The surface covered by the binder consisted mostly of loops, with a few helical residues, on a metallo-beta-lactamase domain-containing protein from Actinomycetes. All structures and binding effects described here were inferred by computation, and none was measured.

Target sequence: MTTELSFWGHACIRLDREGRRLVVDPGSFSSPDALTGAQAVLVTHEHADHVVPDQLRAALEAQPDLEVWAPAPVTEQLAGVTGADARVHTVVAGDRVAAGGFDVAVVGGSHAVIHPDVPGIANVGYLVDGTVLHPGDAFDVPDAAQGVDVLCLPVAAPWLKLAEAVEFARAVGPRVLVPIHDAHLSGAGNAMVDRLLSGLTPGEYRRLSMGAGFTLG

Starting design, a helical minibinder of 88 residues: GMEEYIEIIIDFFEEYIEAFENGGDPKKVFQKFIGEHHVQLFEALDLADEEGNDELANAVALIMNVQYFLFKSEGFVEYMKESIEELR

In silico complex, binder last:
């Protein structure tokens, strides 16, 4: 089976396989086109750059085969969509689900600390088919990360220290690194991050343009 | 264009400030704005970056930070007032 990974802006990644479409984190800095034809949406946490609840509510209404998996703060905002209650699923770290025909292990559990005075929130990561890891806004290495093919690596955020991103990538040990969470960087910022990460992390560092992707393999 | 994005952002800041200062629900104002205008917010960030418009970029960044401070908005409201003046 051939799986295509594509980047749809900031934290939004899409997987396509045999007419099945799974989208992770379609947020406010991502193209809404990512959701077209999707059977599954995975959301890592409730921040607006990872999810737009009204967009998902509209998608659940328009796309009867669409199902959503997310932590409780997100799924609570999706309640009451006509005909969709059975298609909205609350997950926690340790769960394993079949989402749009993909095998998904739910990992993590908490958002990285922005500052001690900012309340912490839930964040889950998703390990899709044992091959693609999207950590959300955290650097927790899951026990099942051995042999991850693609790591979606956050590269800029108020909680992010570049050294910790490097150590996370080294601990996961992917074949390919795809930078995500980059909407706040200028062109110069992206260039600096790309140079540093490509020099300091294992595997192939592969920055994707909007809508661009590659075949997993 | 840019004028439309600035207008939408100023309207949000004014509605948020009104809710905060008069006992409304700033969280609902934010959630409604994101639901109605997230595409324009994304477009505004891209345009600000392309044109080097620091005021617009800062305003978008301020909106992004609202979610971190929904429980405590006093200092944040002052930044919104400053941003309105910079955009006008």
């Amino acid at each position: 089976m051939t799986t295509e990974l594509s980047f749809w802006g900031h934290a939004c990644i899409r997987l396509d396989r045999e007419g099945r479409r799974l989208v992770v984190d379609p947020g406010s800095f991502s193209s809404p086109d990512a959701l077209t034809g999707a059977q599954a949406v995975l959301v890592t946490h409730e921040h607006a750059d990872h999810v737009v609840p009204d967009q998902l509510r509209a998608a659940l209404e328009a796309q009867p085969d669409l199902e959503v998996w997310a932590p409780a703060p997100v799924t609570e905002q999706l309640a009451g969509v006509t005909g969709a209650d059975a298609r909205v699923h609350t997950v926690v770290a340790g769960d394993r689900v079949a989402a749009g025909g993909f095998d998904v292990a739910v990992v993590g559990g908490s958002h990285a600390v922005i500052h001690p005075d900012v309340p912490g929130i839930a964040n889950v990561g998703y390990l899709v088919d044992g091959t693609v890891l999207h950590p959300g806004d955290a650097f927790d290495v899951p026990d099942a990360a051995q042999g991850v093919d693609v790591l979606c690596l956050p590269v800029a955020a108020p909680w992010l220290k570049l050294a910790e991103a490097v150590e996370f990538a080294r601990a996961v040990g992917p074949r390919v690194l795809v930078p995500i969470h980059d909407a706040h960087l200028s062109g110069a910022g992206n260039a600096m991050v790309d140079r540093l990460l490509s020099g300091l992390t294992p595997g192939e560092y592969r920055r994707l343009s909007m809508g661009a992707g590659f075949t997993l393999g | 264009g840019m004028e439309e994005y600035i207008e939408i952002i100023i309207d949000f800041f004014e509605e948020y400030i009104e809710a905060f200062e008069n006992g409304g629900d700033p969280k609902k104002v934010f959630q409604k704005f994101i639901g109605e205008h997230h595409v324009q917010l994304f477009e505004a960030l891209d345009l600000a970056d392309e044109e080097g418009n620091d005021e617009l970029a800062n305003a978008v960044a301020l909106i992004m930070n609202v979610q971190y401070f929904l429980f405590k908005s006093e200092g944040f409201v002052e930044y919104m007032k400053e941003s309105i003046e910079e955009l006008r």

The starting design could not be placed reliably on the target, so its contacts were unknown. Every mutation was in the binder and was made on the best design so far.

Q67T replaced a glutamine in helix 3 with a shorter, branched polar residue. The variant was predicted to bind worse than the start and was dropped. Its placement remained uncertain, leaving no contacts to explain the loss.

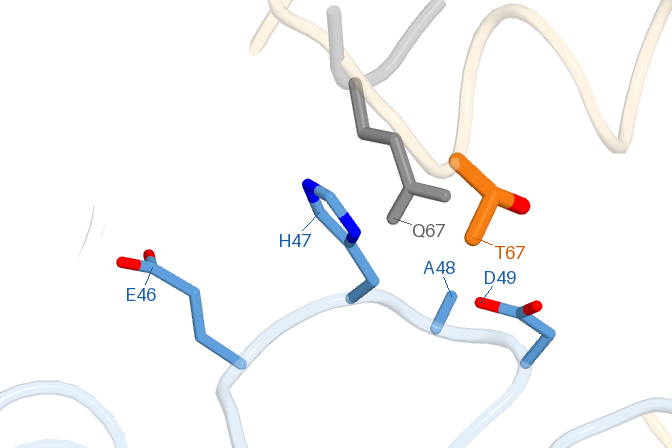
Q67T near target E46, H47, A48 and D49, with the old side chain in gray, the new one in orange and target residues in blue. Each close-up shows one of several predicted models, with close polar atoms joined by dashes; the description keeps to bonds found in a majority of the models.

H38M/Q67G exchanged a helix 2 histidine for methionine and removed the side chain at position 67. The binder was expected to hold on more loosely than the start, and again had no dependable pose. Glycine may have weakened helix 3, but the two mutations were not separated.

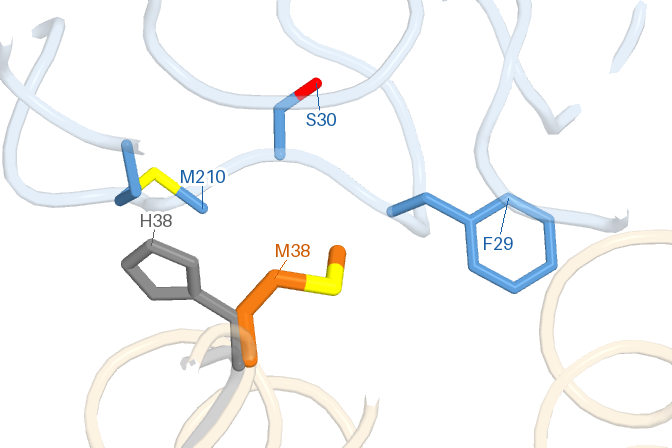
H38M near target F29, S30 and M210, with the old binder laid onto the new pose.

I34L moved the branch point of a hydrophobic side chain in helix 2. Predicted binding strength shrank, and the start remained the best design so far. With the binder's position unresolved, the cause was unclear.

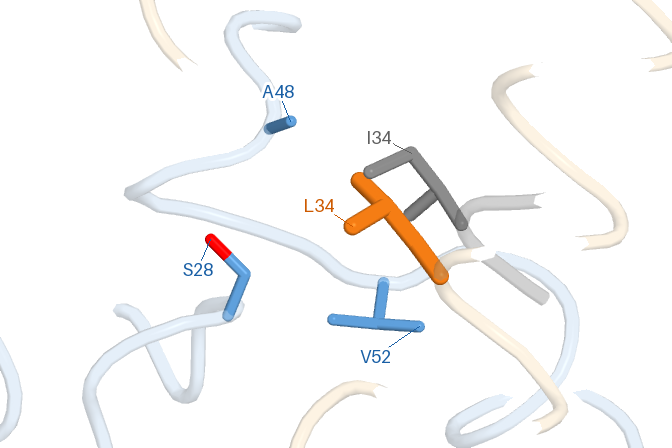
I34L beside target S28, A48 and V52.

M64N/L70Q made two hydrophobic residues polar, one in helix 3 and one in the following loop. This design was computed to bind more tightly than the start, and both mutations were carried forward. The binder now had a defined pose, with N64 against target F29, D49 and H184, and Q70 against target P119. A compact amide plausibly suited the partly polar surroundings of position 64, although this design alone could not assign the credit.

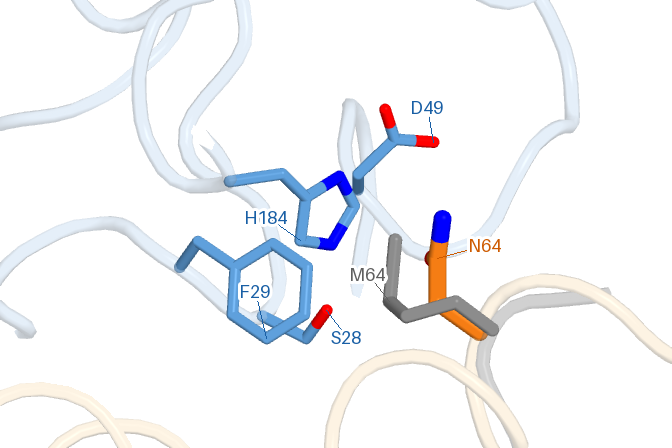
M64N among target S28, F29, D49 and H184.

V60A trimmed a helix 3 valine that rested on target F29. The modelled grip was worse than that of M64N/L70Q, and the pose became uncertain. Alanine probably covered too little of the aromatic ring.

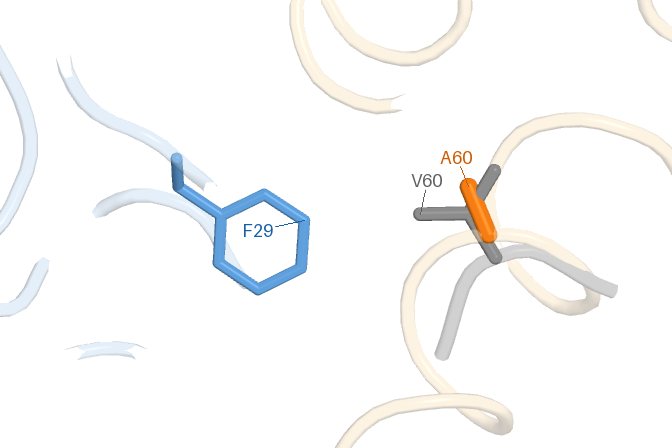
V60A beside target F29.

I34M/Q70V changed the isoleucine touching target A48 and V52 and the glutamine touching target P119. The prediction made this pair a heavy loss for binding, with no reliable placement. Flexible methionine may have fitted the small hydrophobic patch poorly, or valine may have fallen short of the proline.

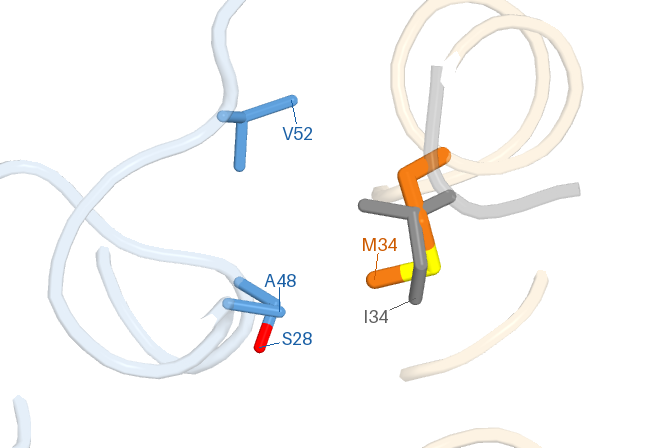
I34M near target S28, A48 and V52.

L41W enlarged a helix 2 leucine that lay against target F29. The variant was predicted to bind far worse. No clear pose survived, possibly because the indole was too bulky for the space beside that ring.

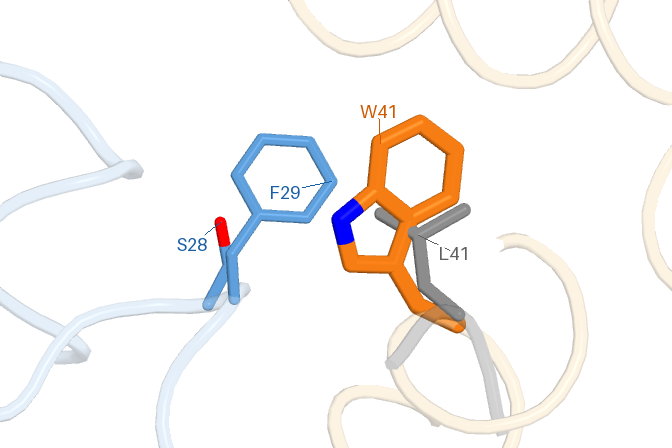
L41W next to target S28 and F29.

F42E put a carboxylate in place of the helix 2 phenylalanine that spanned target F29, S30, S31 and M210. The binder was expected to hold on far more loosely, and its position became indeterminate. Losing a broad nonpolar face while bringing a charge to the same patch was the likely cause.

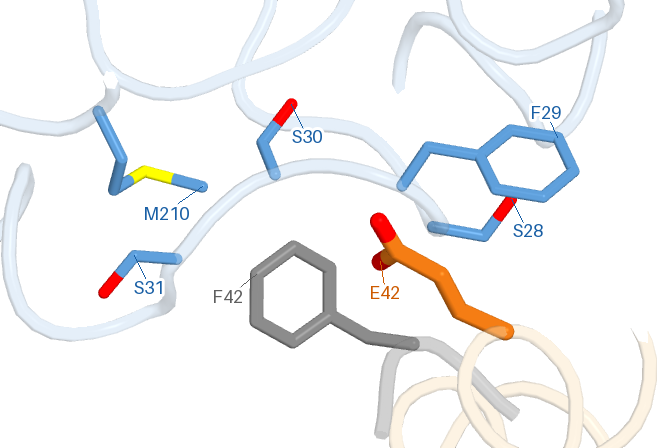
F42E with target S28, F29, S30, S31 and M210.

I34V/L41P shortened the side chain on target A48 and V52 and substituted proline for a leucine on target F29. Computed binding strength shrank sharply, and the binder could no longer be placed. Proline probably disturbed helix 2, though the smaller valine may also have contributed.

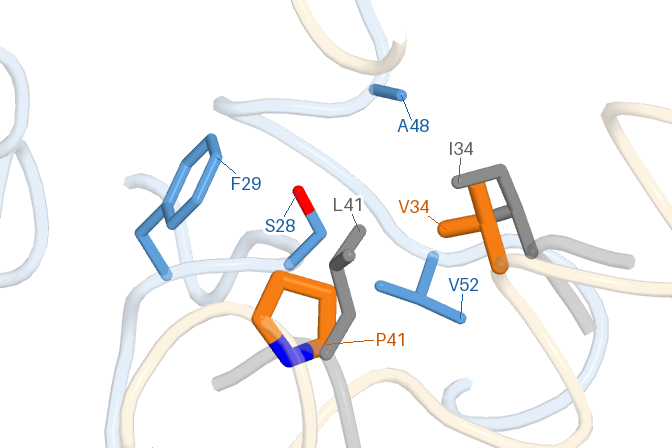
I34V/L41P with target S28, F29, A48 and V52.

Q67I/Q70M made two glutamines hydrophobic. Binder Q67 had leaned on target H47 and hydrogen-bonded to the backbone of target A48, while Q70 had met target P119. The design came out as likely far looser than the best design so far, without a trustworthy pose. Isoleucine's side chain could not supply that hydrogen bond, which may account for part of the loss.

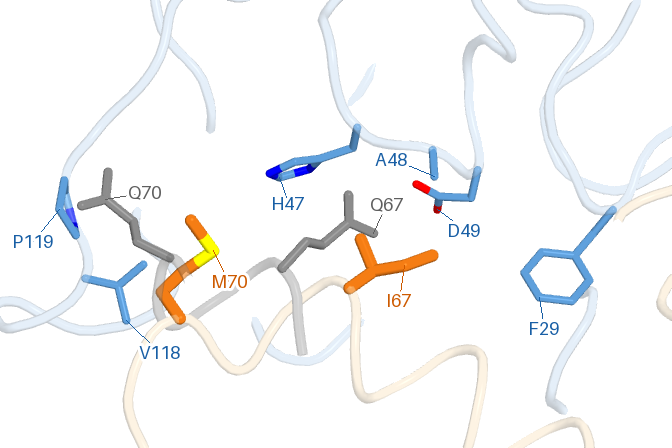
Q67I/Q70M with target F29, H47, A48, D49, V118 and P119.

L45W enlarged a helix 2 leucine that contacted target F29 and A183. The predicted grip was worse, so M64N/L70Q remained the best design so far. Tryptophan kept only the A183 contact. Binder L41 also lost target F29, and binder N64 lost target D49 and H184, suggesting that the large ring pushed its neighbours out of position.

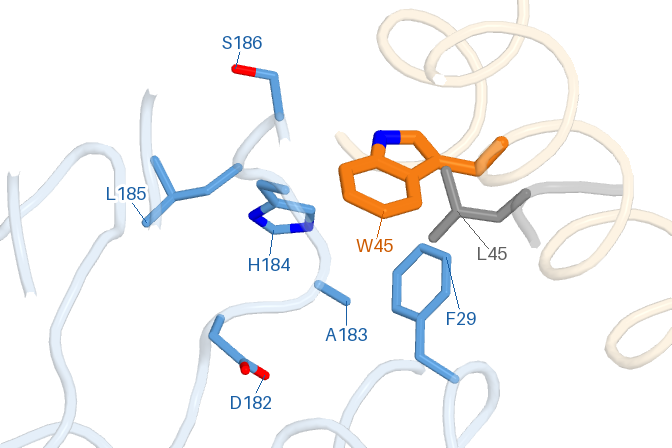
L45W among target F29, D182, A183, H184, L185 and S186.

D49K reversed the charge of the binder's own D49, a helix 2 residue that only grazed target A183. The prediction made it a large win for binding, and it was carried forward. K49 hydrogen-bonded to the backbone of target A183, although binder N64 lost contact with target H184. Lysine's length and its ability to donate to a carbonyl probably helped, as might a positive charge near target D182.

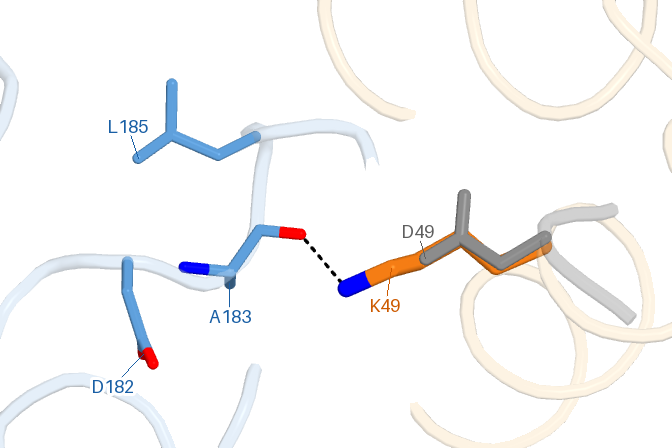
Binder mutation D49K near target D182, A183 and L185.

A61I added bulk to a helix 3 alanine that touched target H184. The variant was predicted to bind better and became the best design so far. Isoleucine reached target F29 as well as H184, plausibly filling spare room between the two rings. Binder N64 gained a hydrogen bond to the backbone of target D49, while binder L41 came away from F29.

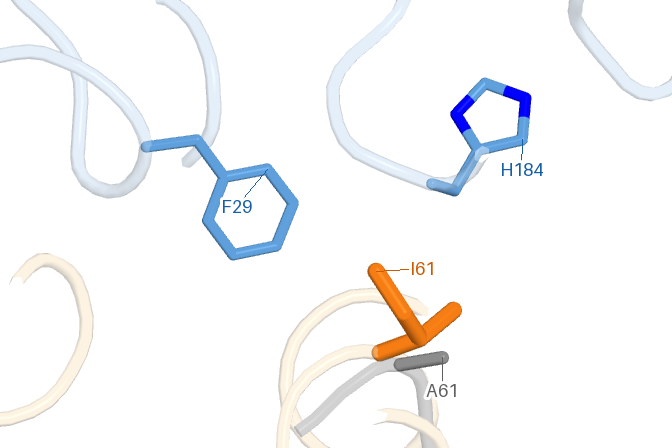
A61I with target F29 and H184.

F42V/L45E altered two helix 2 residues: F42, which by then covered target F29, S30, S31, P32 and M210, and L45, which met target F29 and A183. The binder was expected to hold on far more loosely, and no settled pose emerged. Both mutations removed hydrophobic surface from around F29, a likely cost that could not be divided between them.

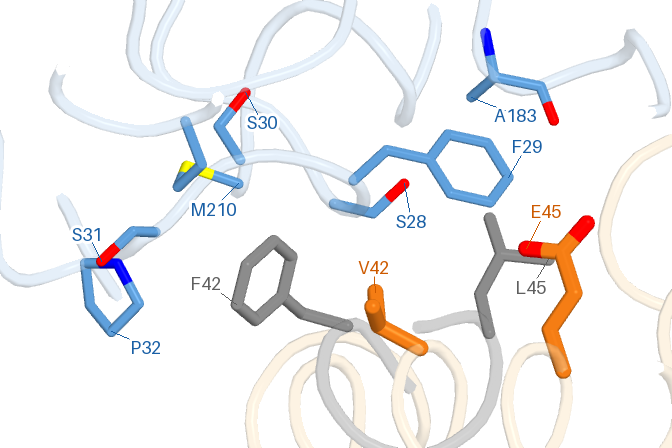
F42V/L45E with target S28, F29, S30, S31, P32, A183 and M210.

D46Q/G75K changed an aspartate in helix 2 and a glycine in helix 4, neither in consistent contact with the target. Predicted binding strength grew, and both were kept. Q46 just brushed target M210, K75 made no lasting contact, and binder K49 lost a hydrogen bond that it had by then formed to the backbone of target L185. These contacts did not explain the gain. Steadier helices or reduced negative charge facing an acidic target were possibilities.

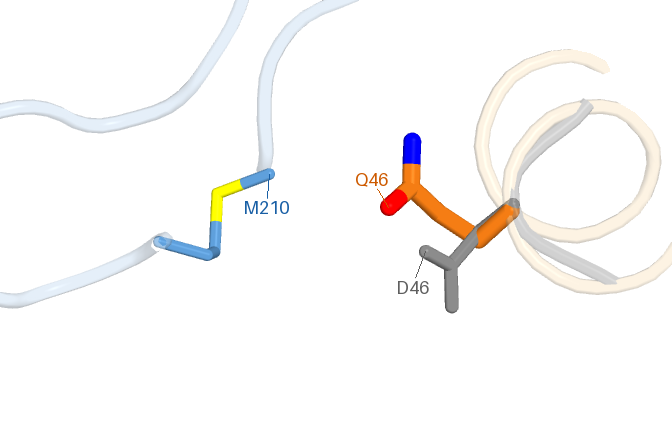
D46Q beside target M210.

N64Y placed an aromatic ring where asparagine had touched target F29 and D49 and hydrogen-bonded to the latter's backbone. The design was computed to be far looser than the best design so far. Tyrosine contacted target S28, F29 and A48 and hydrogen-bonded to S28, and binder K49 regained its bond to target L185. However, the interactions with target D49 disappeared, and binder F42 lost target P32. The new contacts apparently did not make up for the close fit of the small amide.

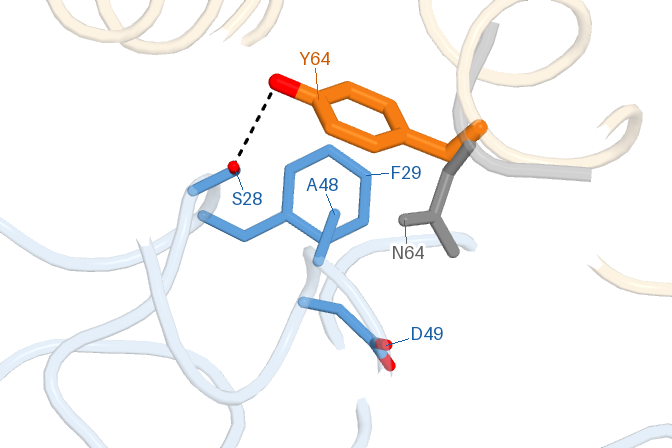
N64Y among target S28, F29, A48 and D49.

Q67M replaced the glutamine that lay on target H47 and bonded to the backbone of target A48 with a nonpolar residue of similar length. The modelled grip was worse, and glutamine stayed. Methionine touched both target residues but made no hydrogen bond, while binder V60 lost target F29 and binder F69 lost target V118. This suggested that the amide mattered beyond the space it filled.

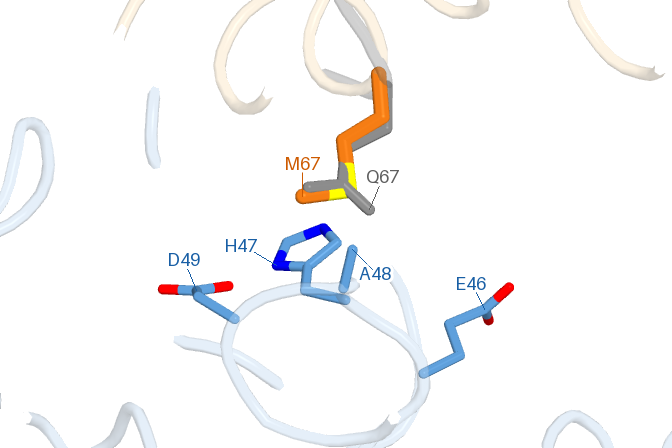
Q67M near target E46, H47, A48 and D49.

H38Y/N64M changed the histidine lying against target V52 and Q55, and restored methionine where asparagine had touched target F29 and bonded to the backbone of target D49. The prediction made the pair a loss for binding. Y38 kept the same partners, and M64 contacted target S28, F29, A48 and D49 without the hydrogen bond. That missing bond was a plausible cause, consistent with N64Y, but a cost from H38Y could not be excluded.

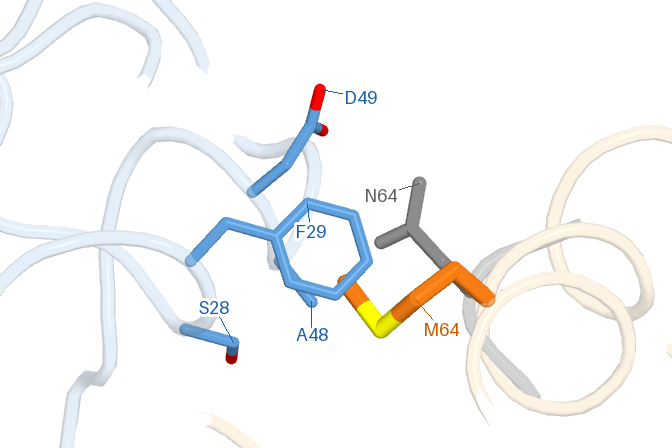
N64M among target S28, F29, A48 and D49.

The best design overall was D46Q/D49K/A61I/M64N/L70Q/G75K. It was predicted to bind far better than the start, with a well-defined modelled interface.

Final sequence: GMEEYIEIIIDFFEEYIEAFENGGDPKKVFQKFIGEHHVQLFEALQLAKEEGNDELANAVILINNVQYFQFKSEKFVEYMKESIEELR

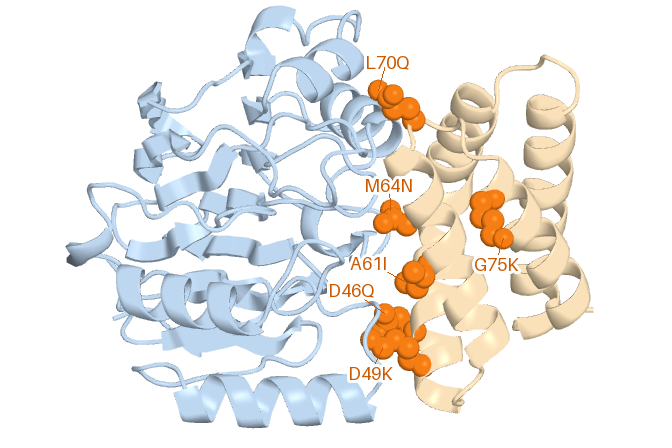
The whole final complex, with the target in pale blue, the binder in pale orange and side chains that differ from the start as orange spheres.

The predictions favored a binder whose helices 2 and 3 surrounded target F29 with well-sized hydrophobic side chains: phenylalanine at 42, leucine at 45, valine at 60 and isoleucine at 61. Around this centre they favored polar side chains that reached the backbone of the target's loops, with binder K49 bonding to A183, N64 to D49 and Q67 to A48. Of these, lysine at 49 brought the largest predicted gain in one step.

The rest of the modelled interface placed binder F30 and I34 on target A48, I34 and H38 on target V52, V39 on target P32, Y68 on target H47 and I114, F69 on target V118, and Q70 on target P119. Positions 30, 39, 68 and 69 were never varied, so their preferences remained unknown.

The predictions disfavored bulky aromatics at 41, 45 and 64, a negative charge at 42, a smaller residue at 60, and every tested replacement of I34 or Q67, though several of those came paired with other mutations. Overall, they favored a snug hydrophobic fit around target F29 that preserved the hydrogen bonds to the neighbouring loops.